# Nanobody substitutions at the interface with a cysteine-rich CPXCG protein

The target is a cysteine-rich CPXCG protein from Kushneria: MYDQRLMSWQDHCPYCDAMNDIDIDTSQGTHTTWVDCQWCCAPIVVTVTISPFDDTLESVTLGRDDDA

The starting binder is a nanobody (VHH) of 115 residues: EVQLVESGGGLVQAGESLRLSCAASGSISNADFVGWYRQPPGKQREGVAAILSSGRLLYAESVKGRFAISKANAKNTVYLQMNSLRPEDTAVYYCKVYIDRAQYWGQGTQVTVSS

In silico complex, binder last:
């Protein structure tokens, strides 16, 4: 059980604007996941961007379903 | 009100496959979200796979490439195909539907993967 690195991230739910605390797993590289909003329960799409060169967190974006 | 009943769980060996079903008592064609979650022993419930209202599929990174979620609206049923199972996939699996700003959960089905 060594490969998980969790960082705390705070941002607003894109549906209800409530502040959410989420845990970001930086050990998996760049990926997309989701969390349920702590207040309105809507599915928040979380896009995590990790630098492939030094494994640092570049960005976390909270979006609605299919923001592109 | 929507009631959800999961089935298809069981005891399997590592590398085997299972398919879970989640039967809904009402229409899920208009659901904003359908998804599968799991609760491993002694841990908090975590998301596994989801179908968003756009039809976009999302997976936990730990199951990507091994699990596949699908939905049959005519049968009001959500499925989870689980391939290449590992002992760490052992958990109670729950389905969830989010409709009209309300969430509904099933009661869960146990999946146990032995080495």

Residues are numbered sequentially along each chain, without an antibody numbering scheme. All structures and outcomes described here come from computation, and none has been checked in the laboratory.

The site lies mainly on the target's strand residues H31 to W34, D36 and C41 to P43, along with loop residues Q28, C40 and D65. In the starting model, binder residues F33, Y37, A50 and L58 gather around target W34, and Y37 forms hydrogen bonds with W34 and D36. In CDR2, L52, S53 and S54 meet target D65. In CDR3, K96 forms a salt bridge with target D36, while Y98 lies along target C40 to P43 and Q103 touches C41. Framework residue E61 rests against target Q28 and H31.

Each mutant is made from the running best and compared with it, beginning with the starting binder.

## 1. Position 52 in CDR2

Changing L to I at binder position 52 comes out behind in the prediction. L52 lies against target D65, but the mutant cannot be placed reliably on the target, so its contacts are unknown. Isoleucine is as large and as hydrophobic as leucine but branches nearer the backbone, which suggests that shape matters here. The starting binder remains the running best.

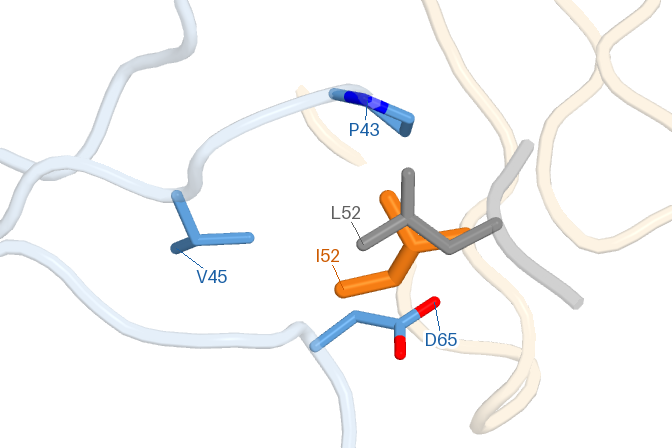
L to I at binder position 52 near target P43, V45 and D65, with the old side chain in gray, the new one in orange and target residues in blue. In every panel, a dashed line is a polar contact in that particular model; some don't hold up in repeat predictions, and the text doesn't count them.

## 2. Positions 52 and 58 in CDR2

This mutant combines L to V at position 52 with L to F at position 58, and it ranks worse. The original leucines contact target D65 and target T32 and W34, respectively, whereas the mutant has no dependable binding geometry. Valine shortens one side chain and phenylalanine enlarges the other. Either could disturb the fit, and their effects cannot be separated. Neither is kept.

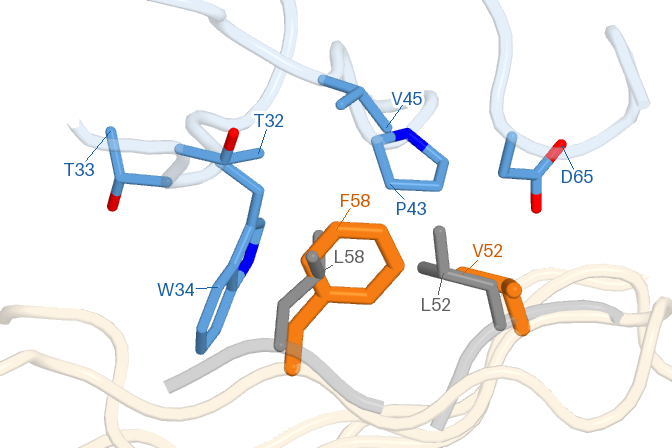
L to V at position 52 and L to F at position 58, with target T32, T33, W34, P43, V45 and D65.

## 3. Position 58 in CDR2

Predicted affinity falls with L to Q at position 58. The leucine offers a compact hydrocarbon surface to target T32 and the ring of W34, and glutamine puts a polar amide in its place. A poorer match to that surface is a plausible cause, although the mutant's placement is too uncertain to confirm it. L58 stays.

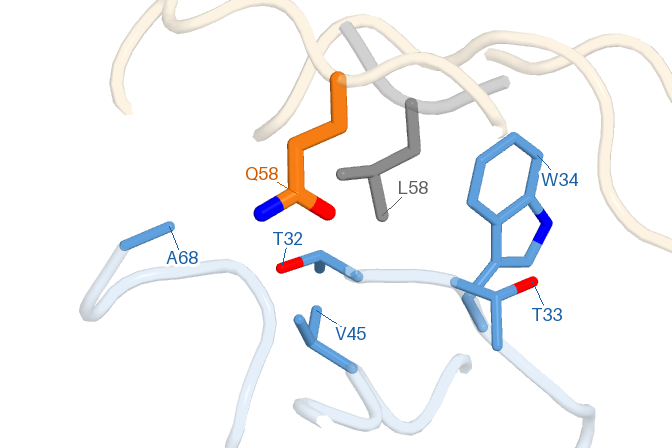
L to Q at position 58, with target T32, T33, W34, V45 and A68.

## 4. Position 32 in CDR1

The substitution D to G at position 32 is expected to enhance affinity. Binder D32 has no persistent contact with the target, and G32 only grazes target D65. Elsewhere, binder L52 gains contact with target V45, while binder S54 loses its hydrogen bonding to D65.

These changes do not clearly account for the gain. Removing a negative charge near D65 may relieve repulsion, or glycine may let the loop settle differently. The mutant becomes the running best.

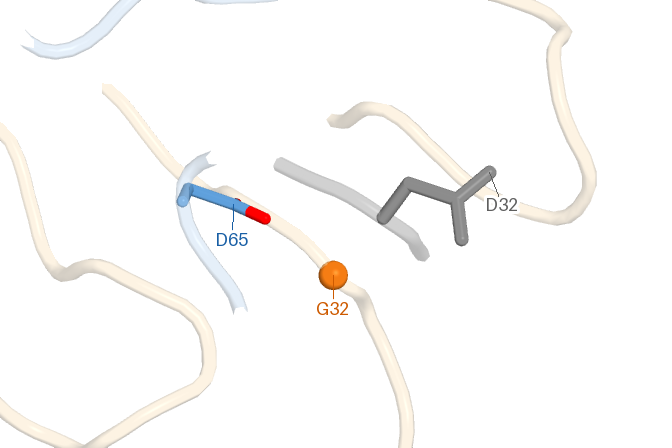
D to G at position 32, with target D65.

## 5. Position 53 in CDR2

With S to D at position 53, the ranking is essentially unchanged. The serine hydrogen-bonds to target D65, including its backbone, whereas the aspartate bonds to D65 only through its own main chain. Binder S54 regains its bonds to D65, and E61 gains contact with target H31. Against this, binder L52 leaves target V45, R56 leaves T32, and K96 loses a hydrogen bond to the C41 backbone.

The gains and losses may offset each other. Position 53 seems to tolerate even an acid beside D65, but the substitution is not adopted.

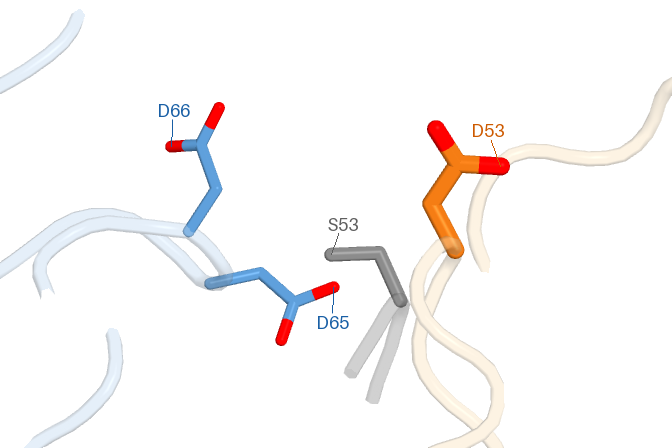
S to D at position 53, with target D65 and D66.

## 6. Position 52 with G32 present

The substitution L to I at position 52, now made alongside G32, has a negative predicted effect. In the running best, L52 touches target V45 as well as D65, and with isoleucine the complex is again poorly defined. The same result in two backgrounds supports the inference that leucine's shape suits this spot. L52 is retained.

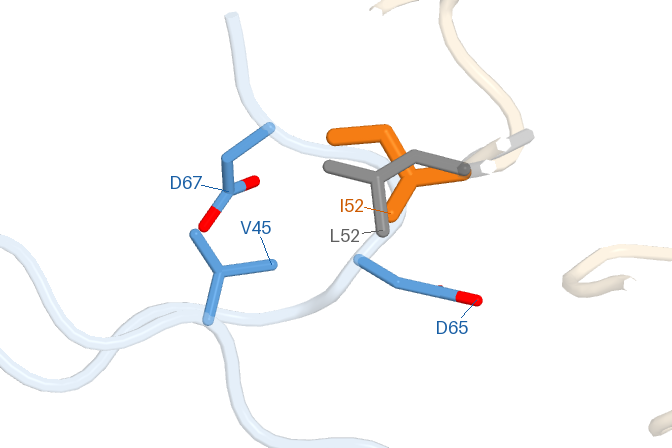
L to I at position 52, with target V45, D65 and D67.

## 7. Position 33 in CDR1

The mutant with F to Y at position 33 ranks worse. Binder F33 sits against target W34 and P43, both of which present largely nonpolar rings. Tyrosine adds only a hydroxyl, yet no trustworthy model of the complex emerges. The extra length or polarity may be hard to accommodate in this space. The running best is unchanged.

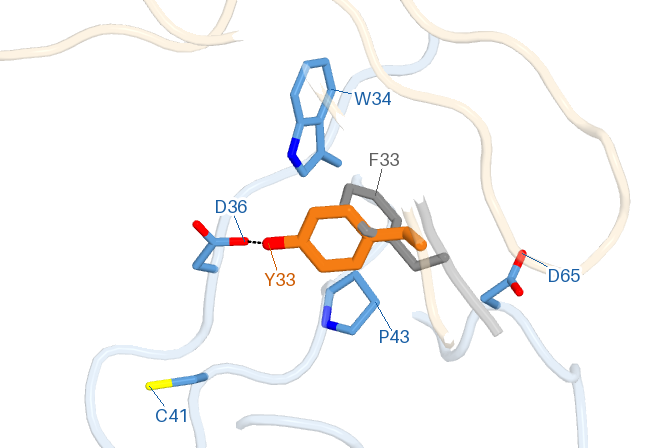
F to Y at position 33, with target W34, D36, C41, P43 and D65.

## 8. Position 58 in CDR2

Replacing L with Y at position 58 is expected to reduce affinity sharply. In the running best, L58 covers target T32, T33 and W34, while the tyrosine mutant finds no well-defined position on the target. Taken with the glutamine mutant and the phenylalanine double mutant, this suggests a preference for a medium-sized aliphatic side chain over a polar or aromatic one. The substitution is discarded.

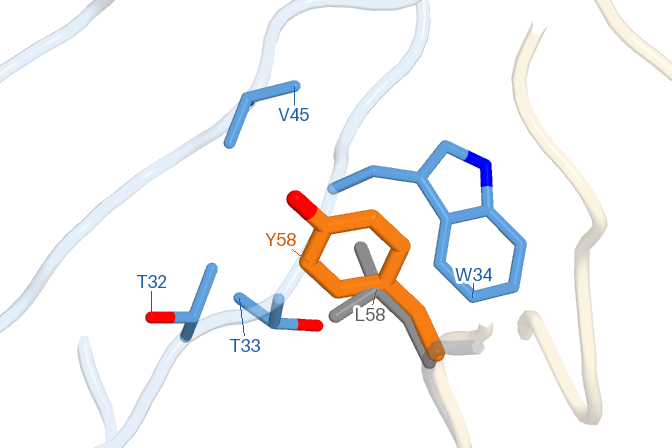
L to Y at position 58, with target T32, T33, W34 and V45.

## 9. Position 96 in CDR3

With K to W at position 96, the mutant comes out far behind in the prediction. Binder K96 forms a salt bridge with target D36 and a hydrogen bond to the backbone of C41. Tryptophan is neutral, rigid and bulky, so it cannot supply that charge pairing and may crowd the site. The mutant's contacts cannot be modelled with confidence, leaving both explanations open. K96 stays.

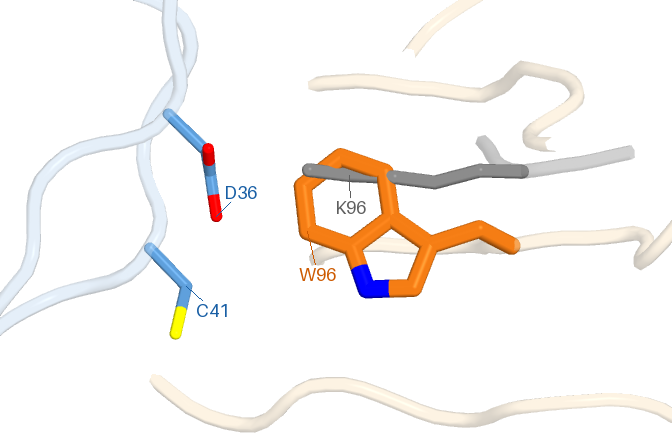
K to W at position 96, with target D36 and C41.

## 10. Position 99 in CDR3

Predicted affinity rises with I to R at position 99. Neither side chain makes a lasting contact with the target. The only new contacts are in CDR2, where binder S53 settles against target D65 and D66, so the model offers no direct explanation. Added positive charge might complement this acidic target from a distance, but that is conjecture. R99 joins G32 in the running best.

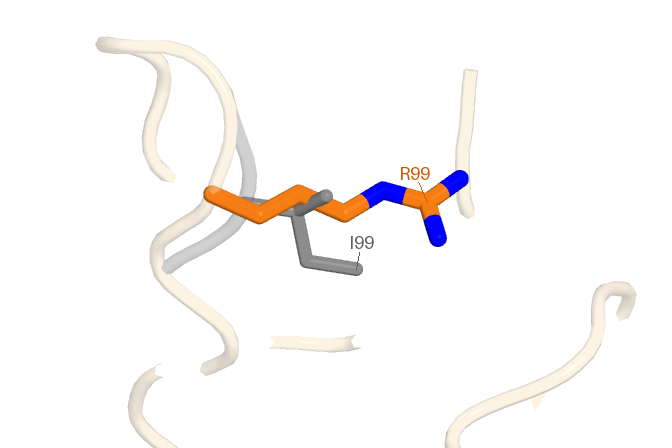
I to R at position 99, with no target residue near enough to be drawn.

## 11. Positions 53 and 98

Pairing S to Y at position 53 with Y to L at position 98 gives a mutant that ranks worse. Y53 retains a main-chain hydrogen bond to target D65 but loses the serine's other interactions with D65 and D66. L98 reaches only target C41, whereas the tyrosine also covers A42 and P43. Binder L52 moves from target V45 to P43, S54 bonds to D65 again, and R56 loses its hold on T32.

Reduced coverage by residue 98 is a reasonable explanation, but neither substitution is isolated. Both are dropped.

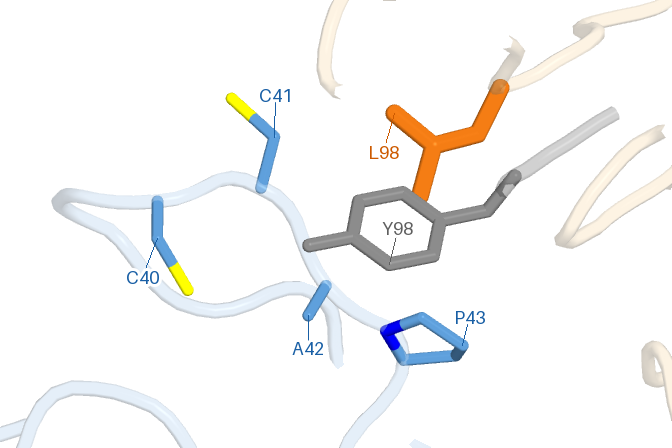
Y to L at position 98, with target C40, C41, A42 and P43.

## 12. Position 33 in CDR1

The predicted effect of F to L at position 33 is positive. Leucine keeps the contacts with target W34 and P43 using a smaller, more flexible side chain. Binder L52 shifts from target V45 to P43, and S54 recovers its hydrogen bonding to D65, while S53 no longer lies as snugly against D65 and D66.

The smaller residue may leave room for CDR2 to seat more favorably, which is consistent with the setback from the larger tyrosine. L33 is carried forward with G32 and R99.

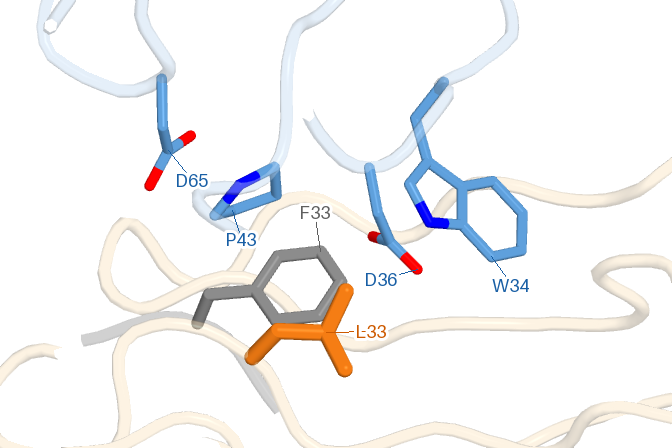
F to L at position 33, with target W34, D36, P43 and D65.

## 13. Position 52 in CDR2

Predicted affinity falls steeply with L to D at position 52. The leucine rests against target P43 and D65, but the aspartate only brushes V45 and D65. Binder S54 loses its bonds to D65, and Y98 loses its hydrogen bond to the backbone of target C40.

The substitution removes a hydrophobic contact and brings a carboxylate close to D65, and both probably contribute. L52 is kept.

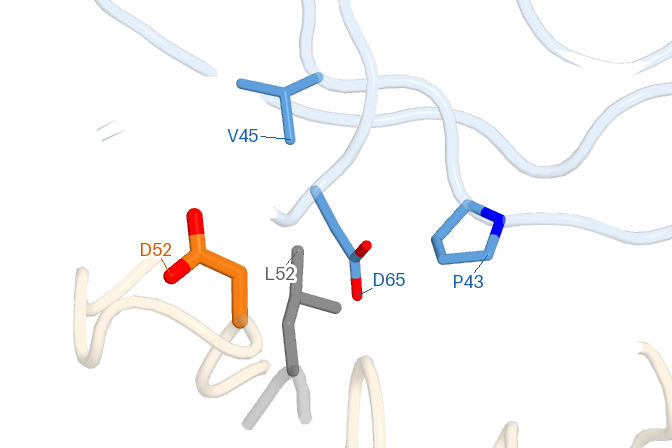
L to D at position 52, with target P43, V45 and D65.

## 14. Positions 33 and 54

A mutant carrying L to F at position 33 and S to A at position 54 comes out behind in the prediction. F33 contacts target W34 and P43, as the leucine does. A54 lacks the serine hydroxyl and hardly meets target D65, with the main-chain bond also gone. Binder L52 returns from target P43 to V45, R56 engages T32, and Y98 loses its bond to the C40 backbone.

Restoring phenylalanine reverses a favorable substitution and could alone explain the result, so the cost of alanine is uncertain. The running best keeps L33 and S54.

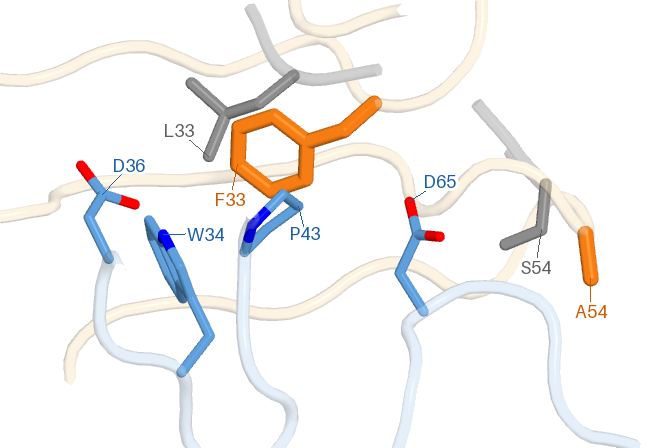
L to F at position 33 and S to A at position 54, with target W34, D36, P43 and D65.

## 15. Position 50 in CDR2

The mutant with A to L at position 50 ranks far worse. Binder A50 touches target W34. Leucine reaches P43 as well, but the binder shifts on the target. Binder L33 loses W34 and meets D65, L52 exchanges P43 for V45, and S54 loses a hydrogen bond to D65.

The larger side chain appears to act as a wedge, gaining contact while displacing its neighbors. A50 is retained.

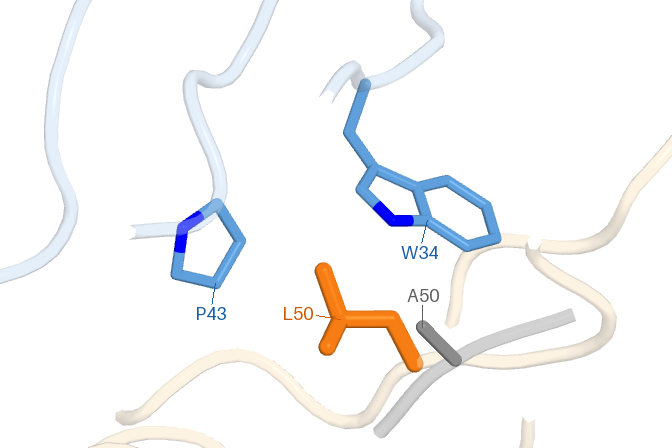
A to L at position 50, with target W34 and P43.

## 16. Position 98 in CDR3

The substitution Y to W at position 98 is expected to reduce affinity greatly. Tryptophan still covers target C41, A42 and P43 and extends to target Y15, but the tyrosine's hydrogen bond to the C40 backbone disappears.

That bond is also absent from some earlier running bests, so its loss may be only part of the cause. Tyrosine's shape may simply fit this stretch better than either the larger indole or the smaller leucine. Y98 stays.

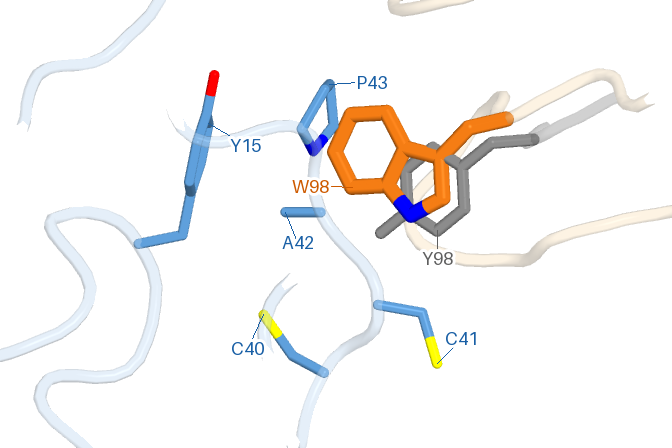
Y to W at position 98, with target Y15, C40, C41, A42 and P43.

## 17. Positions 53 and 99

The mutant with S to R at position 53 and R to I at position 99 comes out ahead in the prediction. R53 keeps the main-chain hydrogen bond to target D65 and gives up the serine's side-chain bond, with no salt bridge appearing. Residue 99 remains without a persistent target contact.

The contacts do not explain the gain. Net charge is unchanged, so a positive charge may be more useful near D65 than at position 99, but neither substitution can be credited alone. This mutant becomes the running best.

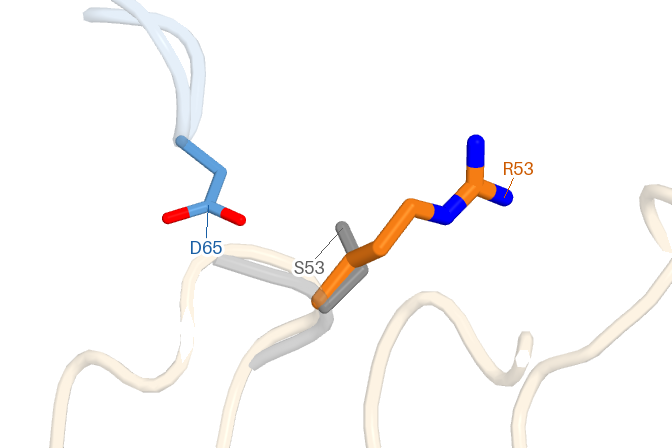
S to R at position 53, with target D65.

## Final design

The best design overall is mutant 17: EVQLVESGGGLVQAGESLRLSCAASGSISNAGLVGWYRQPPGKQREGVAAILRSGRLLYAESVKGRFAISKANAKNTVYLQMNSLRPEDTAVYYCKVYIDRAQYWGQGTQVTVSS

It differs from the starting binder by D to G at position 32, F to L at position 33 and S to R at position 53, with position 99 back at isoleucine. It ranks far better than the start, and its predicted interface carries moderate confidence.

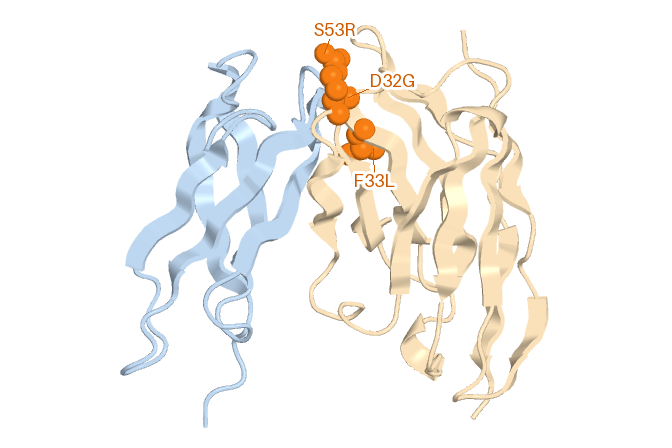
The whole final complex, with the target in pale blue, the binder in pale orange and the side chains that differ from the start as orange spheres.

## What the target favors in a binder

The predictions favor a closely fitted hydrophobic surface around target W34 and P43. This comes from leucine at binder positions 33, 52 and 58 and a small alanine at position 50. Binder Y37 adds hydrogen bonds to target W34 and D36, although it is never varied. In CDR3, the models favor lysine at position 96 opposite target D36, and tyrosine at position 98 along target C40 to P43.

Near target D65, the preferred arrangement has glycine at binder position 32, arginine at 53 and a hydrogen-bonding serine at 54. Only the glycine is supported by a substitution made alone.

The predictions argue against extra bulk at positions 33, 50, 58, 96 and 98, against beta-branched or acidic residues at 52, and against a polar amide at 58. On this target, larger side chains can reach more residues and still lower predicted affinity.